Nanobody variants against glutaredoxin

The starting design is a 122-residue nanobody (VHH) that sits on a mostly helical face of glutaredoxin, touching it with all three CDR loops. Nothing here is measured: structures and binding outcomes alike are computational predictions.

Target sequence: MIEIYGIASESHKCPACDFSVKRLEEDGIEYSIKTVLQDAKTDLGFEYKRDVIDELRRRIGQPKGSLELPKVFVNGIYIGGAKALLDYLDS

Starting design: AVQLQASGGGFVQPGGSLRLSCAASGFTSDDVYIGWFRQAPGKEREFVSDIRIISGKTYYEDSVKGRFTISRDNSKNTVYLQMNSLRAEDTATYYCAALELDGERDILRMYWGQGTQVTVSS

Numbering is sequential along each chain and follows no antibody scheme. The binder's Tyr33, Leu99, Leu101 and Leu108 cover a hydrophobic patch formed by target Ala16, Phe19 and Leu86. Around it, binder Asp31 pairs with target Lys83, binder Asp50 with target Arg23, and binder Arg52 with target Asp87 and Asp90. Every mutation is made in the binder, on the best design so far, called the parent sequence.

Asp50Tyr replaces the CDR2 aspartate that forms a salt bridge with target Arg23. With it in place, the binder is predicted to bind far worse, and the parent sequence stays. The mutant has no reliable pose, so its contacts are unknown. Loss of the charge pair is a likely cause, perhaps compounded by the bulk of the ring.

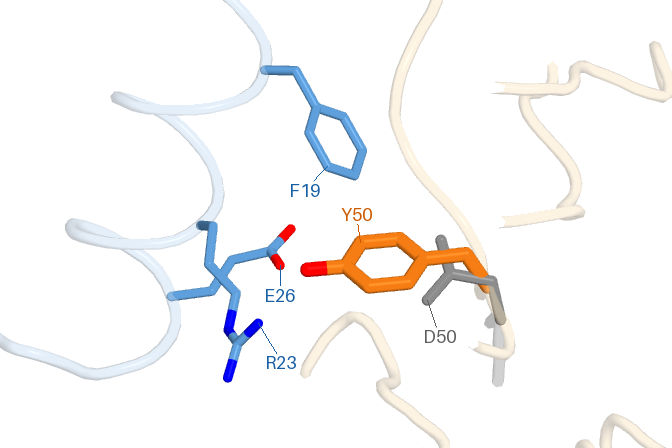
Asp50Tyr near target Phe19, Arg23 and Glu26, with the old side chain in gray, the new one in orange and target residues in blue. In every panel, a dashed line is a polar contact in that particular model; the text follows the consensus of the predictions, so the two can differ.

Ile107Phe changes a CDR3 residue that has no lasting contact with the target. The computed verdict is a roughly equivalent binder, and the mutation is not kept. Phenylalanine finds no steady partner either, which suggests that this side chain contributes little to the interface.

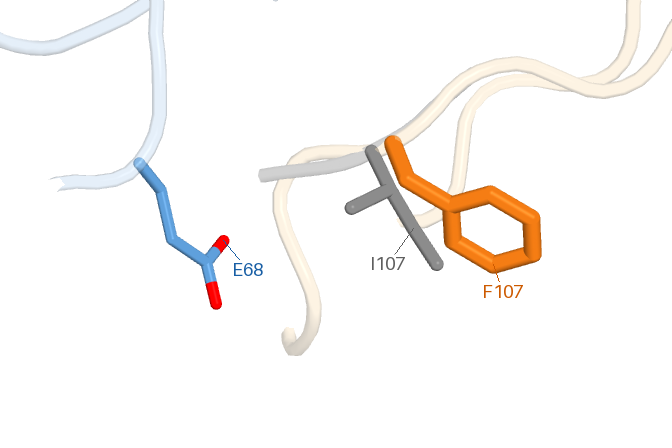
Ile107Phe, shown with target Glu68.

Leu108Glu puts an acid in place of the CDR3 leucine that rests against target Ala16 and Phe19. This mutant is a much weaker predicted hit than the parent sequence and is dropped. It cannot be placed on the target with confidence. A carboxylate is costly to strip of water, and this nonpolar patch probably offers nothing in return.

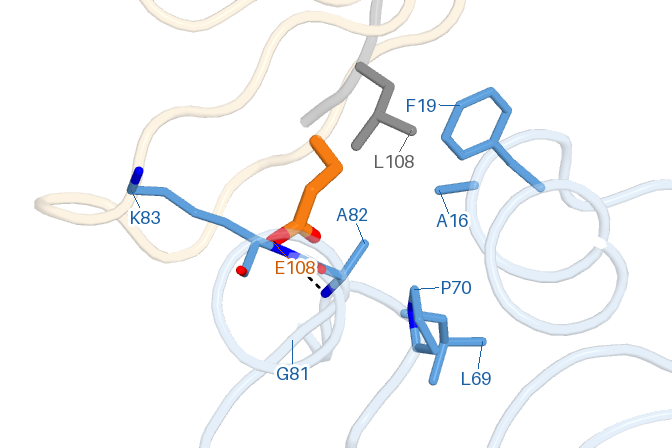
Leu108Glu among target residues including Ala16, Phe19, Pro70 and Ala82.

Tyr33Asp removes the CDR1 ring that lies against target Phe19, Arg23 and Leu86. Predicted affinity falls sharply relative to the parent sequence, which is retained. No dependable pose emerges. Aspartate could in principle pair with the target's arginine, but it is probably too short and too polar to cover the hydrophobic residues alongside.

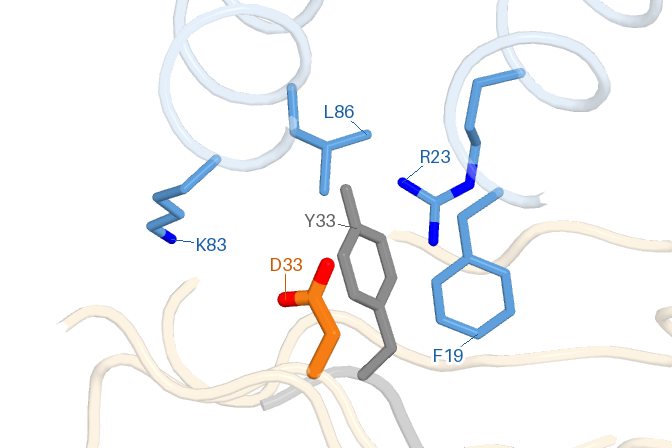
Tyr33Asp with target Phe19, Arg23, Lys83 and Leu86.

Gly103Ser adds a small side chain to a CDR3 position that only grazes target Lys83. Against the parent sequence, it is predicted to leave binding about unchanged, so glycine stays. The serine does settle against that lysine, but so small a contact with a flexible side chain seems to be worth little.

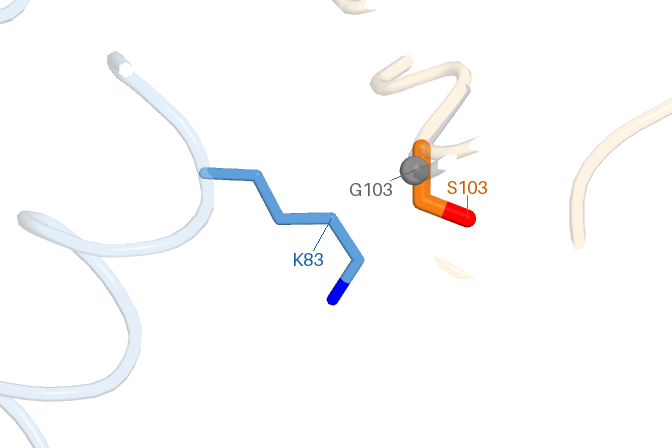
Gly103Ser beside target Lys83.

Arg52Phe replaces a CDR2 arginine that forms salt bridges with target Asp87 and Asp90. The arginine also leans on target Leu86 and hydrogen-bonds to its backbone, while lying near the like charge of target Lys83. With phenylalanine here, the binder is expected to bind far worse, and the mutation is discarded. Its placement on the target is uncertain. Any relief from repulsion is presumably outweighed by leaving the target's acids without their positive partner.

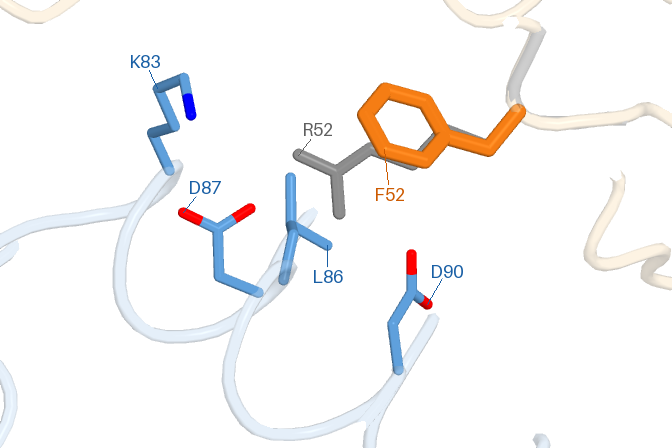
Arg52Phe laid onto the earlier design's pose, with target Lys83, Leu86, Asp87 and Asp90.

Tyr33Trp enlarges the CDR1 ring that touches target Phe19, Arg23 and Leu86. The predicted verdict is a greatly improved binder, and this mutant becomes the parent sequence. Trp33 stays against target Phe19 and Leu86 but gives up the arginine. Elsewhere, binder Asp106 gains packing on target Ala82, and binder Leu101 leaves target Leu86. The broader indole probably covers the hydrophobic patch more fully than tyrosine does.

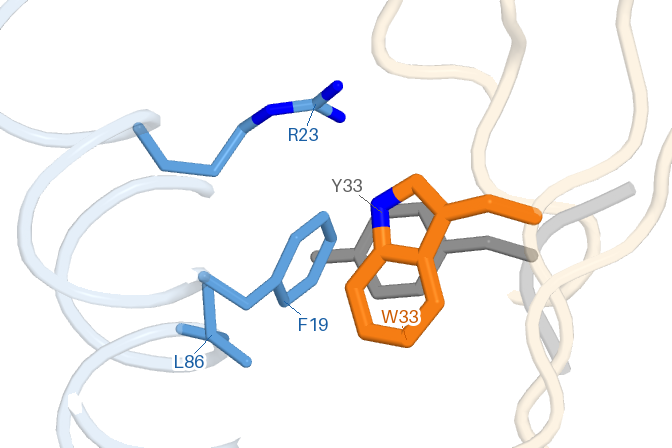
Tyr33Trp with target Phe19, Arg23 and Leu86.

Leu99Tyr exchanges a CDR3 leucine that touches target Phe19 for an aromatic residue. This mutant is a stronger predicted hit than the parent sequence, and Tyr99 is carried forward with Trp33. The tyrosine keeps the same partner, while binder Asp106 picks up a contact with target Gly81. A flat ring may fit against the target's phenylalanine better than a branched aliphatic chain.

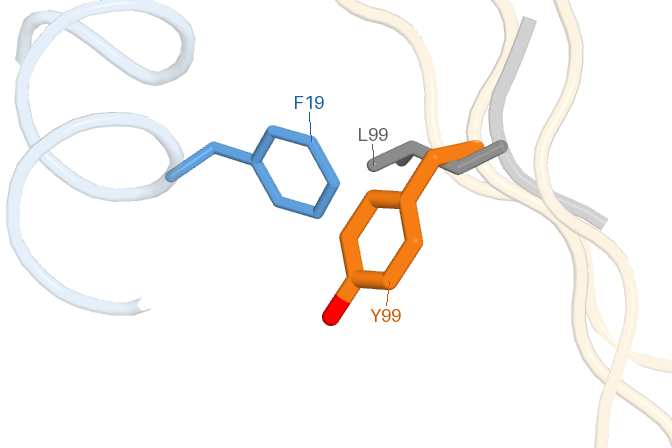
Leu99Tyr beside target Phe19.

Ser55Tyr changes a CDR2 serine that touches target Asp90 and hydrogen-bonds to it. Computed affinity holds at about the level of the parent sequence, which keeps its serine. Tyr55 spreads over target Asp87, Asp90 and Ser91 without that hydrogen bond. Target Asp90 gains packing from binder Arg52 and a hydrogen bond from binder Tyr59, but binder Lys57 loses its bond to the backbone of target Leu89. The gains and losses appear to cancel.

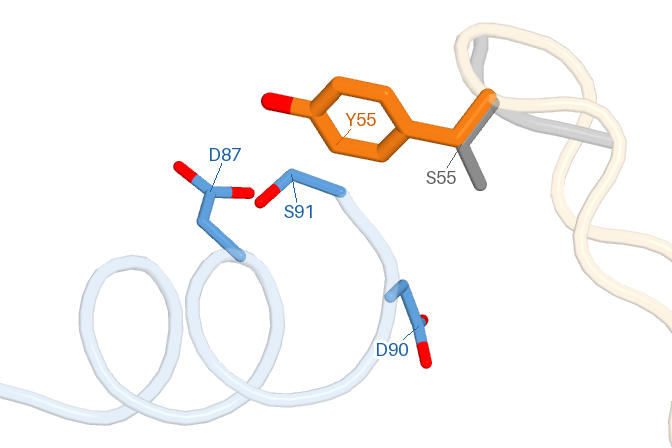
Ser55Tyr with target Asp87, Asp90 and Ser91.

Arg52Gln and Leu108Tyr come together. The arginine engages target Leu86, Asp87 and Asp90, and the leucine now lies against target Pro15, Ala16 and Phe19. Against the parent sequence, the pair is predicted to make a much poorer binder, and neither is kept. The mutant has no trustworthy pose. Glutamine cannot form salt bridges and tyrosine may crowd the leucine's site, but their effects cannot be separated here.

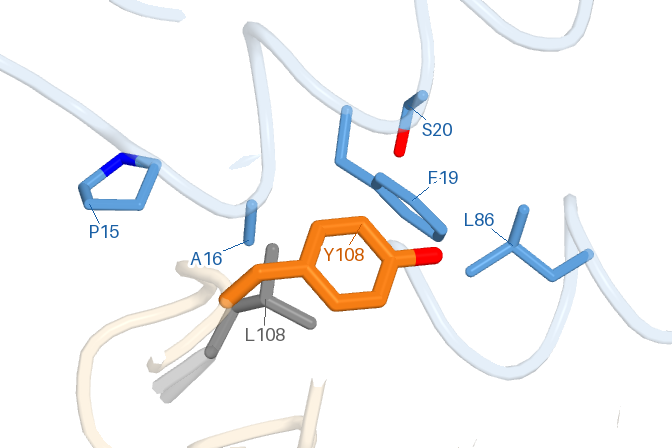
Leu108Tyr, from the double mutant laid onto the earlier design's pose, with target Pro15, Ala16, Phe19, Ser20 and Leu86.

Leu108Trp changes only the leucine that sits on target Pro15, Ala16 and Phe19. With it in place, modelled binding is far worse, and leucine stays. The tryptophan touches target Ala16 and Phe19 and reaches on to target Ala82 and Leu86. Meanwhile binder Asp106 loses its packing on target Gly81 and Ala82 and its hydrogen bond to the latter's backbone. The large ring seems to displace this part of CDR3, so wider hydrophobic contact comes at a neighbor's expense.

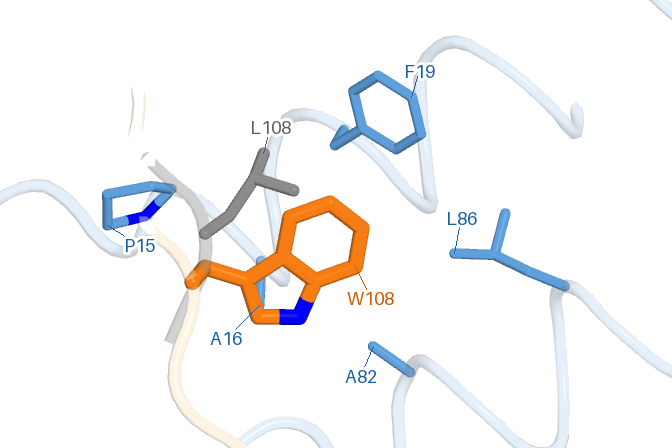
Leu108Trp with target Pro15, Ala16, Phe19, Ala82 and Leu86.

Asp31Ser removes a CDR1 charge that pairs with target Lys83 but also sits near the like charge of target Asp87. The verdict is an approximately equivalent binder in the prediction, and the parent sequence is unchanged. Ser31 only brushes the lysine. Binder Arg52 shifts its packing from target Leu86 to Asp90, binder Leu101 gains target Ala82, and binder Leu108 loses target Ala16. Giving up an attraction and a repulsion together may be an even trade.

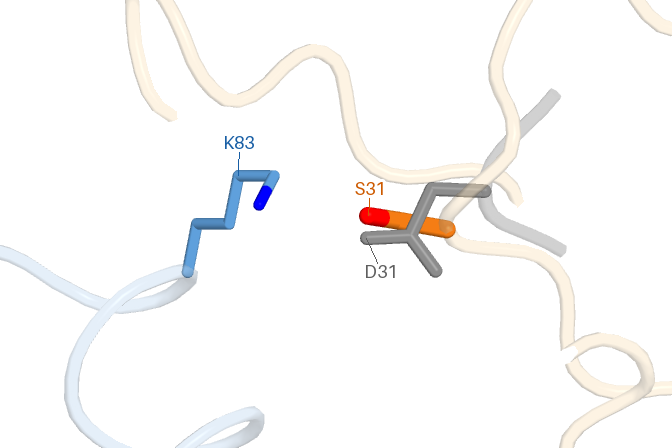
Asp31Ser beside target Lys83.

Leu101Gln and Asp106Met both alter CDR3. The leucine touches target Lys83, while the aspartate nestles against target Pro70, Gly81 and Ala82 and hydrogen-bonds to the backbone of target Ala82 and Lys83. The double mutant is a far weaker computed hit than the parent sequence and is set aside. No convincing pose is found. The aspartate probably caps the start of a target helix, where backbone amides welcome a carboxylate, and methionine cannot do the same. The glutamine may also contribute, since neither mutation is tested alone.

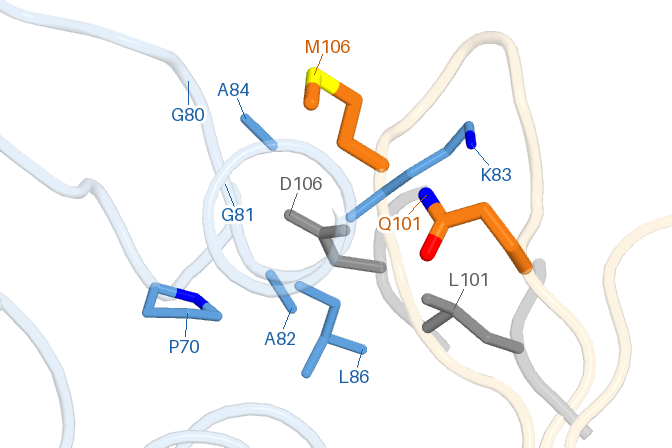
Leu101Gln and Asp106Met with target residues including Pro70, Gly81, Ala82 and Lys83.

Trp33Tyr returns the original residue to the position covering target Phe19 and Leu86, now with binder Tyr99 present. Predicted affinity drops steeply from that of the parent sequence, so Trp33 remains. Tyrosine reaches the same partners, and binder Leu101 moves from target Lys83 back to Leu86. Packing is also lost between binder Ser55 and target Asp90, and between binder Asp106 and target Gly81. The indole's advantage again seems to lie in how fully it covers the patch and how it seats the nearby loops.

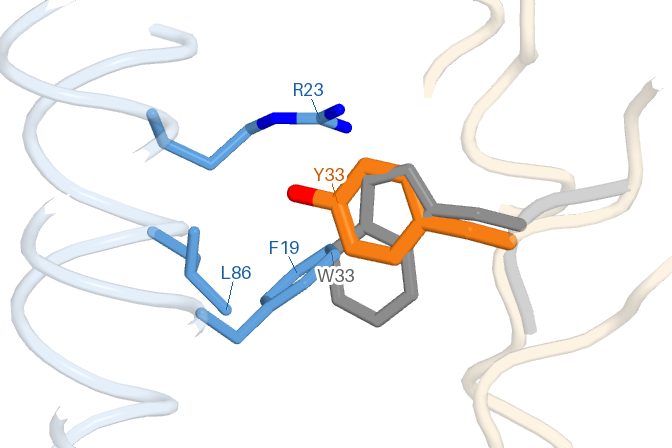
Trp33Tyr with target Phe19, Arg23 and Leu86.

Asp31Ser and Ser55Tyr are now combined, replacing the aspartate paired with target Lys83 and the serine bonded to target Asp90. Against the parent sequence, they are predicted to give a better binder, and both are carried forward. As in the single mutants, Ser31 hardly reaches target Lys83, and Tyr55 lies over target Asp87, Asp90 and Ser91. Binder Arg52 leaves target Leu86 to pack on Asp90, and the CDR3 shifts seen with Asp31Ser recur. Binder Trp33 also gains a hydrogen bond to target Asp90, which neither single mutant shows. Each mutation alone is about neutral on the same parent sequence, so the benefit belongs to the pair, perhaps through a small reseating that permits this bond.

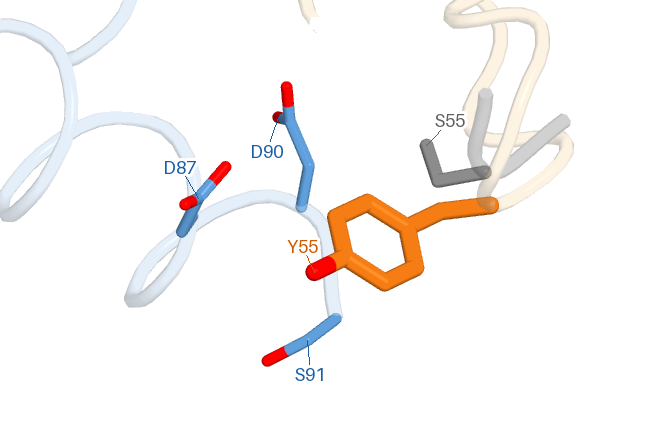
Ser55Tyr in the double mutant, with target Asp87, Asp90 and Ser91.

Tyr59His shrinks a CDR2 ring that lies along target Arg23, Glu26 and Asp27 and hydrogen-bonds to the last of these. With histidine in place, the binder is expected to bind about the same, and tyrosine is retained. His59 loses the packing on target Asp27 but keeps the hydrogen bond and the other contacts. A smaller polar ring apparently does much the same job.

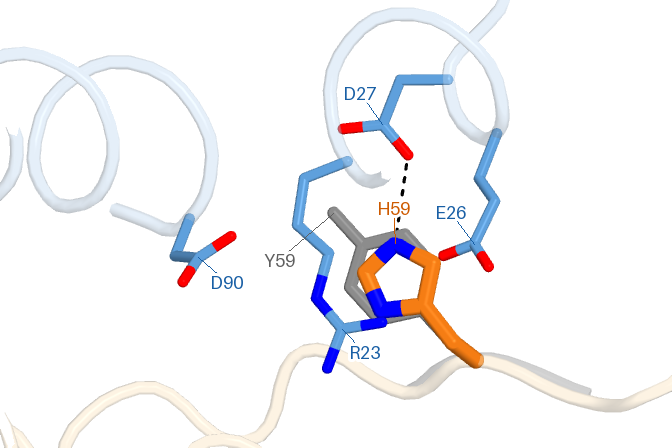
Tyr59His with target Arg23, Glu26, Asp27 and Asp90.

Asp50Phe puts a nonpolar ring in place of the aspartate paired with target Arg23. The computed verdict is an impaired binder, and the mutation is not taken. Phe50 makes no stable contact with the target, and binder Tyr59 loses both its packing and its hydrogen bond with target Asp27. As with Asp50Tyr, the likely cost is a salt bridge that an aromatic ring cannot replace.

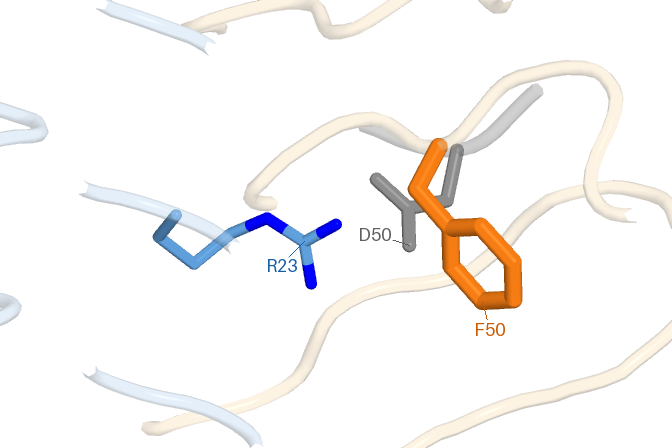
Asp50Phe beside target Arg23.

Arg52Lys and Tyr59Gln change the arginine bridging target Asp87 and Asp90 and the tyrosine lying along target Arg23, Glu26 and Asp27. This mutant is a much weaker predicted hit than the parent sequence, which stands. Lys52 preserves the salt bridges and bonds to the backbone of target Leu86, while Gln59 keeps the hydrogen bond to target Asp27 but none of the ring's packing. Binder Trp33 loses its bond to target Asp90, and binder Lys57 trades its bond to the backbone of target Leu89 for a salt bridge with that same aspartate. Charge pairing alone seems insufficient, though the loss could stem from the missing ring, the missing guanidinium or both.

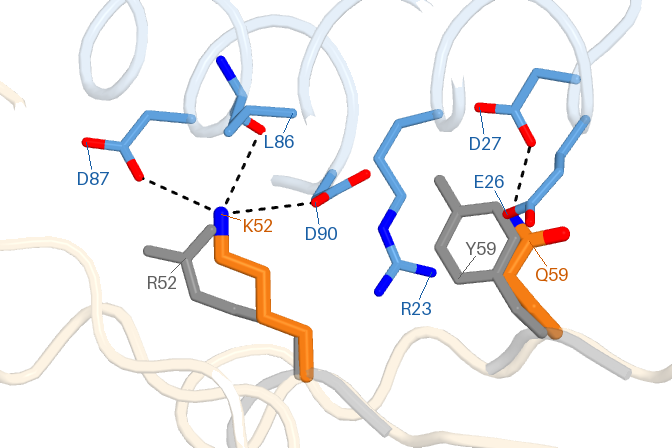
Arg52Lys and Tyr59Gln with target Arg23, Glu26, Asp27, Leu86, Asp87 and Asp90.

The best design of the series carries Asp31Ser, Tyr33Trp, Ser55Tyr and Leu99Tyr. It is predicted to bind far better than the starting design, and its interface is modelled with confidence.

Final design: AVQLQASGGGFVQPGGSLRLSCAASGFTSDSVWIGWFRQAPGKEREFVSDIRIIYGKTYYEDSVKGRFTISRDNSKNTVYLQMNSLRAEDTATYYCAAYELDGERDILRMYWGQGTQVTVSS

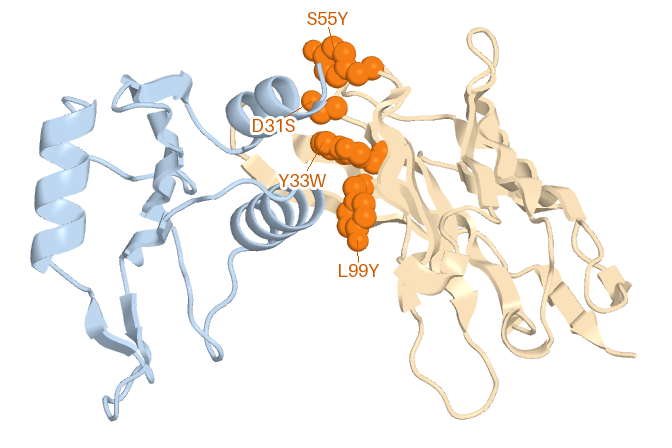
The whole final complex, with the target in pale blue, the binder in pale orange and side chains that differ from the start as orange spheres.

The predictions favor a binder that covers target Phe19 and Leu86 with aromatic side chains, most clearly tryptophan at binder position 33, supported by tyrosine at 99. Size has limits on this patch, since binder position 108 does far better with leucine than with tryptophan. Acids at binder positions 33 and 108 are best avoided.

Around the patch, the predictions favor complementary polar groups: binder Asp50 for target Arg23, and binder Arg52 for target Asp87 and Asp90, with aromatic replacements disfavored at both. Binder position 59 suits a ring that can hydrogen-bond to target Asp27, either tyrosine or histidine. Binder Asp106, held against the backbone of target Ala82 and Lys83, also looks worth preserving, although no mutant isolates it. The changes tried at binder positions 103 and 107 make little difference, while serine at 31 and tyrosine at 55 improve predicted binding only when they come together.